Mutations in a minibinder against Xenorhabdus clavaminate synthase

The target was clavaminate synthase from Xenorhabdus: MNPSIYSIELSESEVNEIQSIIGELQTRYHSTDDDGFVSTLPEWVEFLPTRLRIELKKFRYQSYPLVVIKGYPDMSEAMGATPNHWKDVCNTNSHYDYYCCLMSSLCGDVVGFSDLQEGKLVQEIFPIKKDASKQLGTGAVNLFLHTEDTSLDYRADYLGFMCIRNNYRIPTSVSVPDFSKLSEKTIAILKQNKFRIFNDRPCLSKEERDENYTVCPILTGSGDHIHMRYDPLYLDKNALSSEEREAMDELEALTEATVFDLVLSPGEIAFIDNYRCAHGRKAYQPRYDGTDRWLKRTQILTRLRDFKHLMLPDRINVLP

The starting minibinder had this sequence: NEGMTVEEGVAVEKKQYKKRFEAFLKRLKEDEATLDPNDDEDREHLVMIEFLIFLVESELKVV

A model of the two together, with the target as the first chain:
């Protein structure tokens, strides 16, 4: 079942306007992690093409599950080969980093997380050999369908994925469950505030890990406005009653049945509603030869004002 | 589909889902065997692998 995809094609004049803004940004700042840039990013957004600003408001406020913005130039040749590690990404070609941040800021506040790629606002998603078996975007094993950072109250409202190159057409798996197909009993059970979801971030010991969970509902809202916190891998299944397990089985089956492939081409950027969509990636064999799929990822909060007290003292828009 | 009840569809998806967890468990155990607990980076990786094995085994016990 394919969801409704909001699609935006940039005009040549819109591309030129965006490139002009990025040219100015590149003269003022060293990178997208420059505090001066981060603090002024919401102001720069006001100079983006008017149509684009309106379209992204429609995306947000008419509650589309995802949007794809197309028509931006393919600069993959200028970016060089896909690196071996995110630390090797060269800052001298920062154009796409600024583009990611500008487009992402139409959806909310772009944030970093201190334990993800050193808190960078724009994360690099390509296969890293040491990560091959990890449940990460930089891995190669099946990445199970999940919502991002499900155990965190300050989890992103939207995820941005921009394609630098995708020579082998590797998809991102996306699922937009139709919650109206769940039984009323299942919905009622999954809305109870009793599910233990473990934090998926690295931890130093198993003892500390066993205590690092959040008790939350799986589903919130009602009627046509249901949201989910969905991470079956990190859900404590041993703590569930048989009714709770059956309810989760129904949601898992629905979520798996509605998966589709999102194949991004160079220059395209997608935004996915992290409260309504699960995402993942099927297992594949990376080449590790400079030609692998390279995405840039952003994480976007619409509720940053609620979490400013958690921000790192020396980094703007970086959360723990 | 049209010829499949909701209960039958859930069972098919559950079987396919279980196979993916079984494959992941196999990979986790293979990786666990290659890591050196005396290496700092490998030790951190082992903590996560052991936890994931626990979580996946819990998933596989759920019918």
């Amino acid at each position: 079942m394919n969801p409704s995809i909001y699609s935006i094609e940039l005009s040549e004049s819109e591309v030129n306007e965006i490139q002009s803004i990025i040219g100015e940004l590149q003269t003022r700042y060293h990178s997208t992690d420059d505090d001066g840039f981060v603090s002024t990013l919401p102001e720069w957004v006001e100079f983006l093409p008017t149509r684009l600003r309106i379209e992204l408001k429609k995306f947000r406020y008419q509650s589309y599950p995802l949007v794809v913005i197309k028509g931006y130039p393919d600069m993959s040749e200028a970016m060089g080969a896909t690196p071996n590690h995110w630390k090797d990404v060269c800052n001298t070609n920062s154009h796409y980093d600024y583009y990611c941040c500008l487009m992402s800021s139409l959806c909310g506040d772009v944030v970093g997380f201190s334990d993800l790629q050193e808190g960078k606002l724009v994360q690099e998603i390509f296969p890293i050999k040491k990560d091959a078996s990890k449940q990460l975007g930089t891995g190669a094993v099946n990445l199970f369908l999940h919502t991002e950072d499900t155990s965190l109250d300050y989890r992103a409202d939207y995820l941005g994925f921009m394609c630098i190159r995708n020579n082998y057409r590797i998809p991102t798996s996306v699922s937009v469950p139709d919650f109206s197909k769940l039984s009323e009993k299942t919905i009622a059970i999954l809305k109870q505030n009793k599910f233990r979801i473990f934090n998926d971030r690295p931890c130093l010991s198993k003892e500390e890990r066993d205590e690092n969970y959040t008790v939350c509902p799986i589903l919130t809202g009602s009627g046509d406005h249901i949201h989910m916190r969905y991470d079956p891998l990190y859900l404590d299944k041993n703590a569930l009653s048989s009714e709770e397990r059956e309810a989760m089985d129904e949601l898992e089956a629905l979520t798996e049945a509605t998966v589709f492939d999102l194949v991004l081409s160079p220059g395209e950027i997608a935004f996915i509603d992290n409260y309504r969509c699960a995402h993942g990636r099927k297992a594949y064999q990376p080449r590790y030869d400079g030609t692998d799929r390279w995405l840039k990822r952003t994480q976007i909060l619409t509720r940053l004002r609620d979490f400013k007290h958690l921000m790192l003292p020396d980094r703007i828009n970086v959360l723990p | 589909n049209e010829g499949m009840t909701v209960e039958e569809g859930v069972a098919v998806e559950k079987k396919q889902y279980k196979k993916r967890f079984e494959a992941f468990l196999k990979r986790l155990k293979e990786d666990e065997a290659t890591l050196d607990p005396n290496d700092d980076e490998d030790r951190e990786h082992l903590v996560m692998i052991e936890f994931l094995i626990f979580l996946v085994e819990s998933e596989l016990k759920v019918v």

Nothing was measured in the lab, so every structure and every effect described here came from a computational prediction.

The first step was p.Glu41Tyr, in the binder's second helix, where the glutamate formed a salt bridge with target Lys130. The mutation was predicted to destabilize the complex, and the starting sequence remained the working design. The tyrosine found no lasting partner on the target, so the likely cost was a charge pair given up with nothing in exchange.

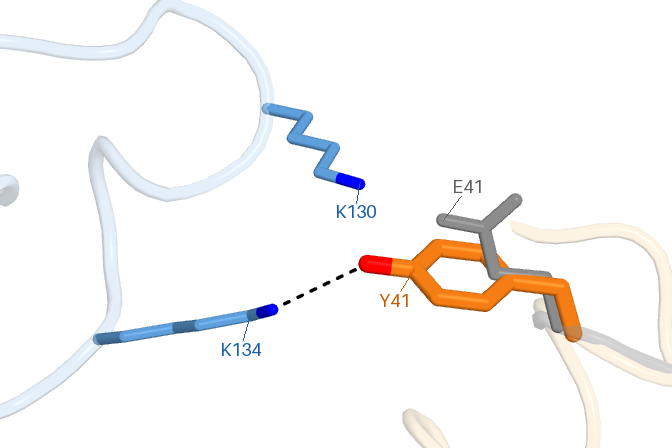
The p.Glu41Tyr site beside target Lys130 and Lys134, with the old side chain in gray, the new one in orange and target residues in blue. Throughout, dashed lines are the polar contacts of just the one model drawn; only those that persist from model to model count as bonds in the text.

Further along the same helix, p.Phe54Lys replaced a ring that only grazed target Asn238. The predicted effect was neutral, and Phe54 stayed. The lysine made no consistent contact either, which suggested that this position contributed little in that version of the interface.

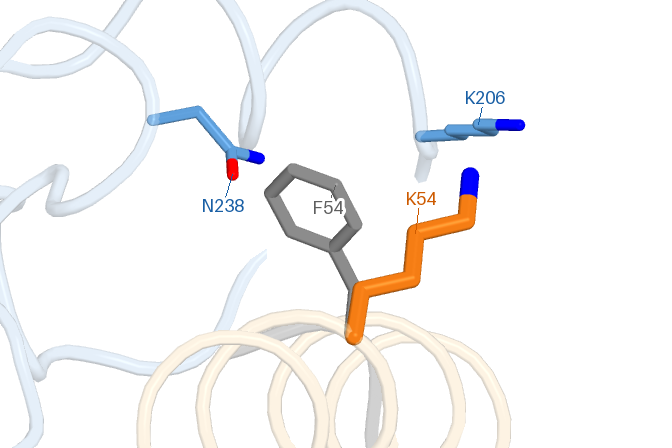
The p.Phe54Lys site with target Lys206 and Asn238.

Next, p.Glu59Asp shortened an acidic side chain near the end of the second helix. Glu59 paired with target Lys237, but it also lay close to the negative charge of target Glu252. This was expected neither to help nor to hurt, and it was not kept. The aspartate packed against target Lys237 and formed salt bridges with both that lysine and target Arg245. The added pairing brought no evident benefit, perhaps because it only offset the cost of drawing a carboxylate away from water.

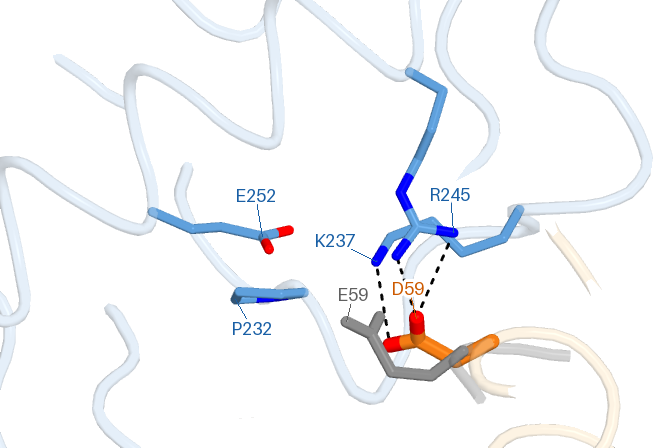
The p.Glu59Asp site among target Pro232, Lys237, Arg245 and Glu252.

With p.Phe51Tyr, a hydroxyl was added to a ring in the middle of the second helix that rested against target Phe198, Arg209 and Tyr234. The complex was predicted to be strongly destabilized, so the phenylalanine was retained. The tyrosine touched the same residues, while elsewhere binder Glu59 gained packing on target Lys237 and binder Arg27 lost it on target Ser133. Those shifts hardly explained so large an effect. Possibly the hydroxyl was crowded, or buried without a hydrogen-bond partner.

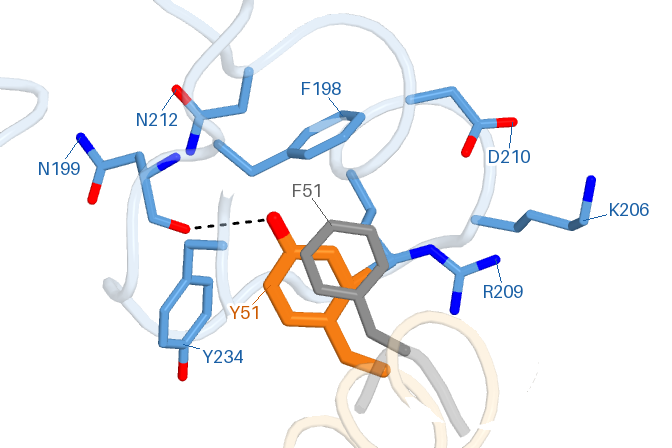
The p.Phe51Tyr site and its target neighbors, including Phe198, Arg209 and Tyr234.

At the adjacent position, p.Leu52Gly removed a side chain that lay against target Leu233 and Tyr234. This step was expected to hurt and was set aside. Glycine held no steady contact, and binder Met48 also came away from target Arg209. Lost hydrophobic packing was the simplest explanation, although the flexibility of glycine may have weakened the helix as well.

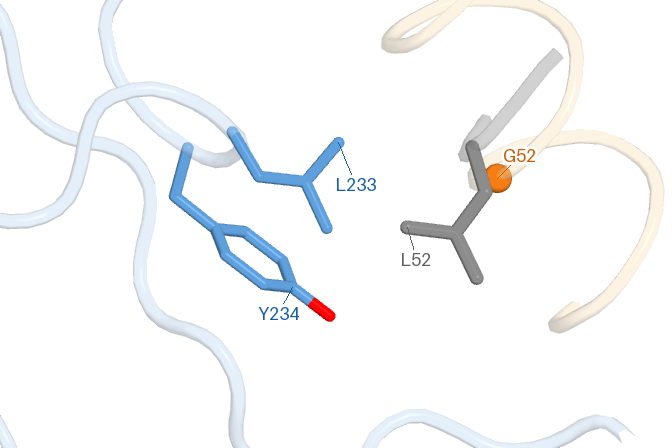
The p.Leu52Gly site with target Leu233 and Tyr234.

In the first helix, p.Phe24Leu changed a residue that packed on the target's loop residues Gln135, Val141 and Phe144. It was predicted to destabilize the complex, and the working design was unchanged. The leucine kept target Phe144 and reached target Leu233 but let go of Gln135 and Val141, while binder Val47 picked up target Lys206. The new contacts apparently did not make up for those lost along the loop.

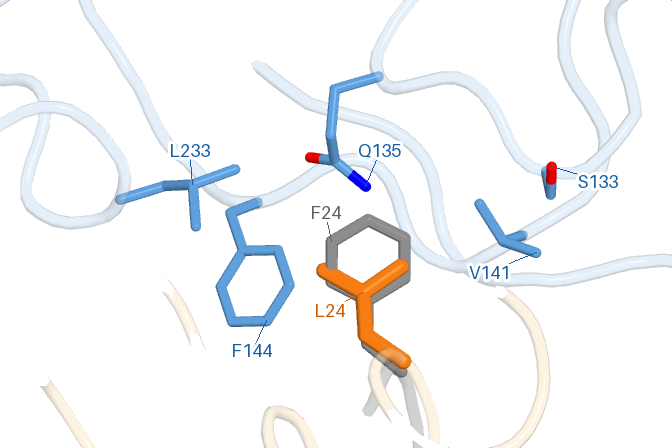
The p.Phe24Leu site with target Ser133, Gln135, Val141, Phe144 and Leu233.

The following step, p.Glu44Tyr, fell early in the second helix, where the glutamate leaned on target Leu204. It was expected to hurt badly and was dropped. The variant could not be placed on the target with confidence, so there were no new contacts to interpret. An aromatic ring beside a leucine might look reasonable, but its bulk or the loss of the charge may have been disruptive here.

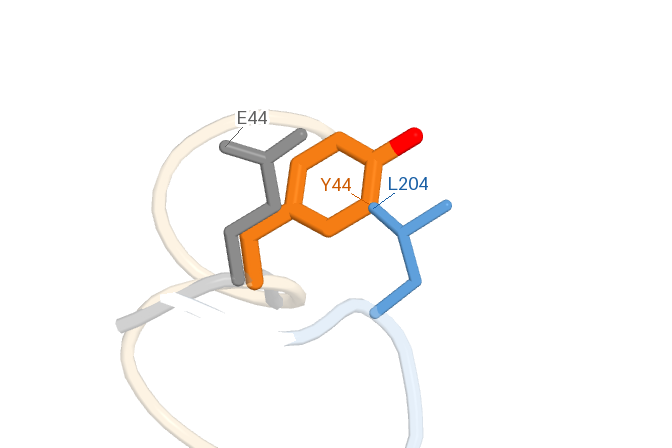
The p.Glu44Tyr variant laid onto the working design's pose, beside target Leu204.

Then p.Glu59Asn put a short, neutral amide in place of the glutamate that sat between target Lys237 and Glu252. This was predicted to stabilize the complex, and the variant became the working design. Asn59 hydrogen-bonded to the backbone of target Pro232, both packed against and hydrogen-bonded to target Lys237, and used its own backbone to bond with target Arg245. Elsewhere, binder Tyr17 gained a hydrogen bond to target Glu252, the backbone of binder Lys61 bonded to target Arg245, and binder Met48 traded target Arg209 for Cys203. Since the similarly sized aspartate had made no difference, shortening alone was unlikely to be the reason. More probably the site favored an uncharged group that could donate a hydrogen bond to the target backbone, which a carboxylate cannot do.

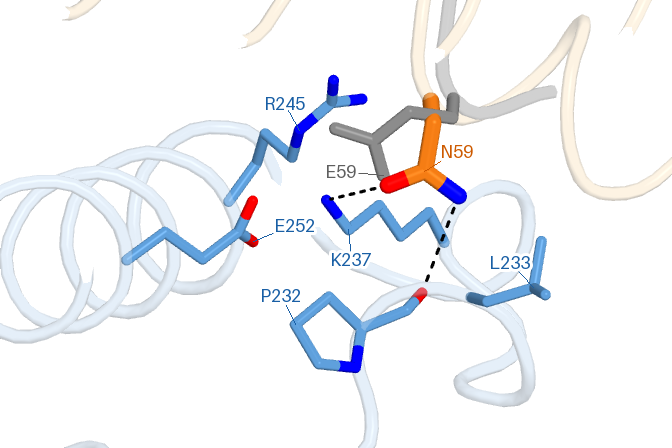
The p.Glu59Asn site with target Pro232, Leu233, Lys237, Arg245 and Glu252.

On that background, p.Phe21Leu trimmed a first-helix residue whose ring packed on target Phe144. The mutation was expected to help and was carried forward with Asn59. Leucine preserved the contact with Phe144. Binder Asn59 gained a hydrogen bond to the backbone of target Leu233, and binder Lys14 and Val62 packed on target Asp249 and Lys237, respectively, while binder Tyr17 withdrew from target Glu252 and Glu256. With the local partner unchanged, the benefit may have come from a smaller side chain letting the helices settle differently.

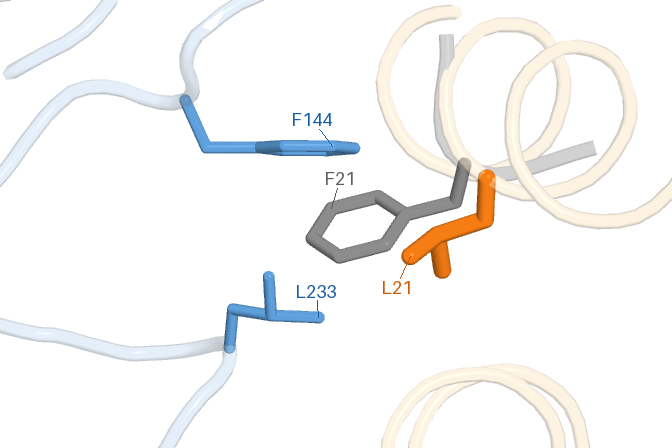
The p.Phe21Leu site with target Phe144 and Leu233.

At the same position, p.Leu21Lys introduced a positive charge where the leucine touched target Phe144. Predicted stability was about the same, and Leu21 remained. The lysine packed on target Phe144 and Leu233, presumably through its hydrocarbon stem, which can stand in for a leucine while the amine stays solvated. Other contacts were reshuffled: binder Val10 moved from target Ala253 to Glu250, binder Tyr17 moved from target Phe144 to Lys237, binder Phe24 lost target Val141, and binder Glu13 approached the like-charged target Glu252.

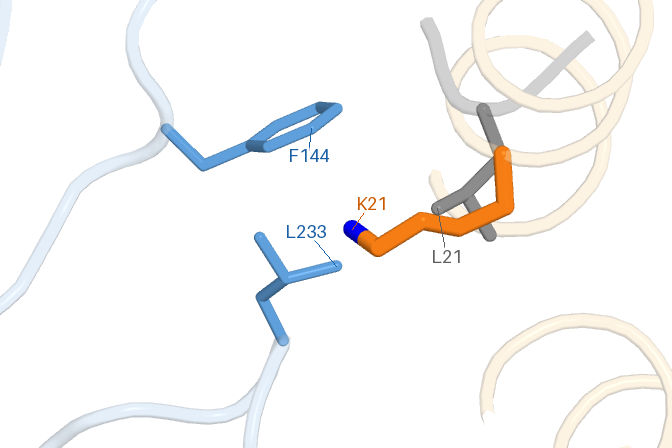
The p.Leu21Lys site with target Phe144 and Leu233.

The next mutation, p.Phe24Val, put a small branched residue in place of the ring that still spanned target Gln135, Val141 and Phe144. It was predicted to stabilize the complex and joined Leu21 and Asn59 in the working design. Valine held on to both Val141 and Phe144. Around it, binder Arg20 and Leu28 gained packing on target Asn142 and Ser133, respectively, and binder Asp42 formed a salt bridge with target Lys130. In exchange, binder Val10 left target Ala253, binder Ser58 lost a hydrogen bond to target Asn238, and binder Asn59 no longer packed on target Lys237. Valine may have let the binder draw nearer to the loop while keeping the Val141 contact that leucine had lost. Leucine had been tried before the mutations at binder positions 21 and 59, however, so the background could also have mattered.

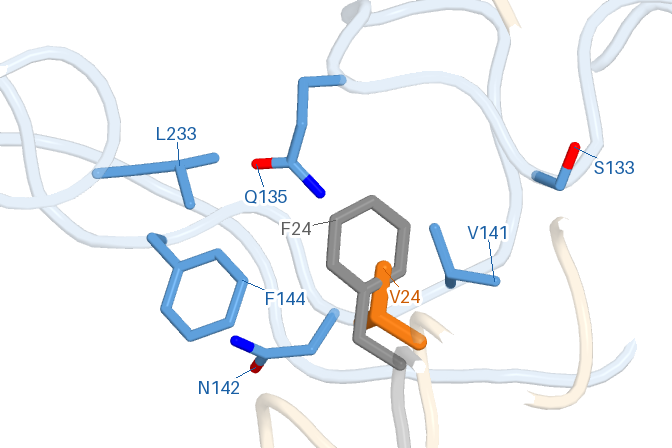
The p.Phe24Val site with target Ser133, Gln135, Val141, Asn142, Phe144 and Leu233.

Back in the second helix, p.Val56Met lengthened a side chain that just brushed target Leu233. No real change was predicted, and the valine was left in place. Methionine reached target Gln135, Phe144 and Leu233, but binder Leu55 lost its own hold on Leu233. The extra packing may have been canceled by that loss or by the cost of ordering a flexible side chain.

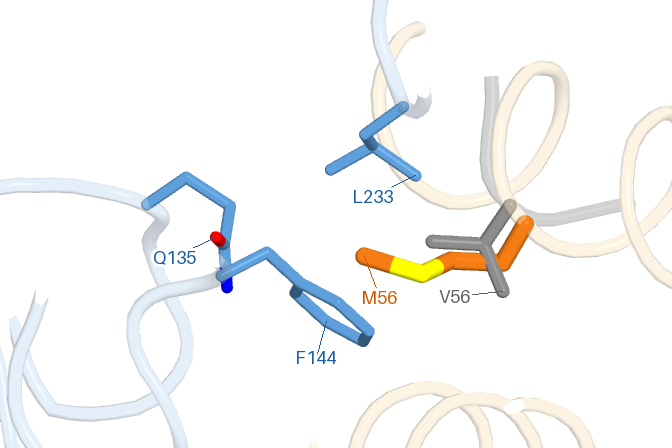
The p.Val56Met site with target Gln135, Phe144 and Leu233.

With p.Asn59Ile, a hydrophobic residue replaced the amide that packed on target Leu233 and hydrogen-bonded to its backbone and to target Lys237. This was predicted to destabilize the complex severely, and Asn59 was kept. No reliable binding pose emerged, so the cause could only be inferred. An isoleucine side chain can make neither hydrogen bond, and it was the only nonpolar residue tried at this position.

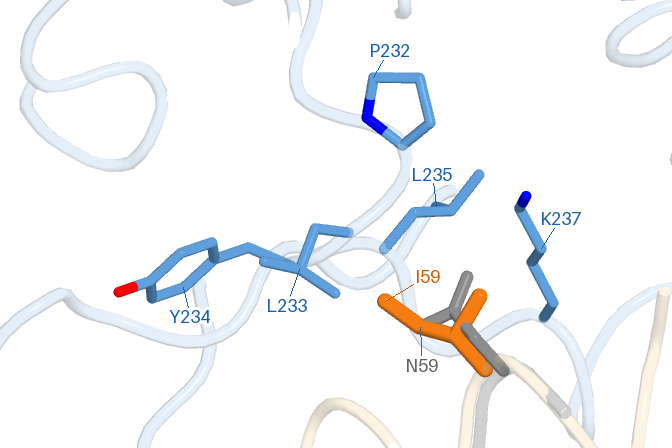
The p.Asn59Ile variant laid onto the working design's pose, with target Pro232, Leu233, Tyr234, Leu235 and Lys237.

In the first helix, p.Leu21Glu placed a negative charge where the leucine lay against target Phe144. It was expected to hurt greatly and was not adopted. Here too the binder's position on the target was uncertain. Because lysine had been tolerated, charge as such did not seem to be the problem. Glutamate's shorter stem may have held its carboxylate against the hydrophobic patch, or the target's acidic residues may have repelled it.

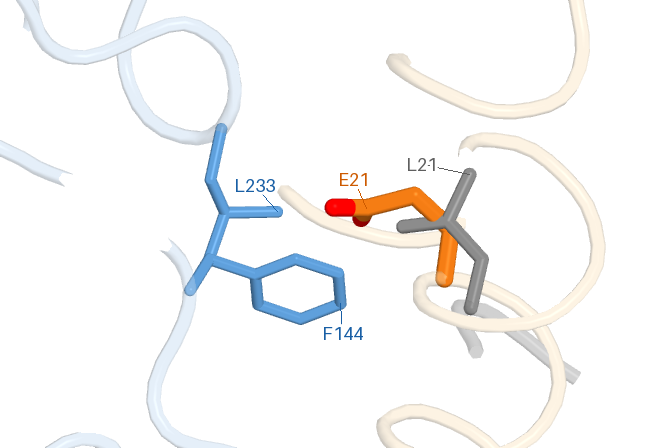
The p.Leu21Glu variant laid onto the working design's pose, with target Phe144 and Leu233.

The best design of the series carried p.Phe21Leu + p.Phe24Val + p.Glu59Asn and was predicted to form a far more stable complex than the start, with a confidently modelled interface. Its sequence was: NEGMTVEEGVAVEKKQYKKRLEAVLKRLKEDEATLDPNDDEDREHLVMIEFLIFLVESNLKVV

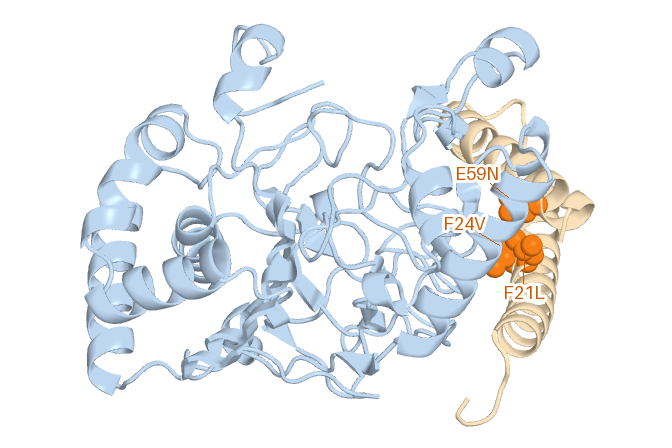
The whole final complex, with the target in pale blue, the binder in pale orange and the side chains that differ from the start as orange spheres.

Taken together, the predictions favored compact hydrophobic residues on the binder's first helix, with leucine at position 21 against target Phe144 and valine at 24 against target Val141 and Phe144. On the second helix they favored phenylalanine at 51 against target Arg209 and Tyr234, leucine at 52, and a neutral amide at 59 that could hydrogen-bond to target Lys237 and the backbone around target Leu233. An acidic partner for target Lys130 also appeared useful, supplied by binder Glu41 at the start and Asp42 at the end. Extra contacts alone, as with binder Asp59 or Met56, brought no predicted gain. The binder residues most strongly disfavored were tyrosine at 44 or 51, isoleucine at 59 and glutamate at 21, followed by tyrosine at 41, glycine at 52 and, in the starting background, leucine at 24.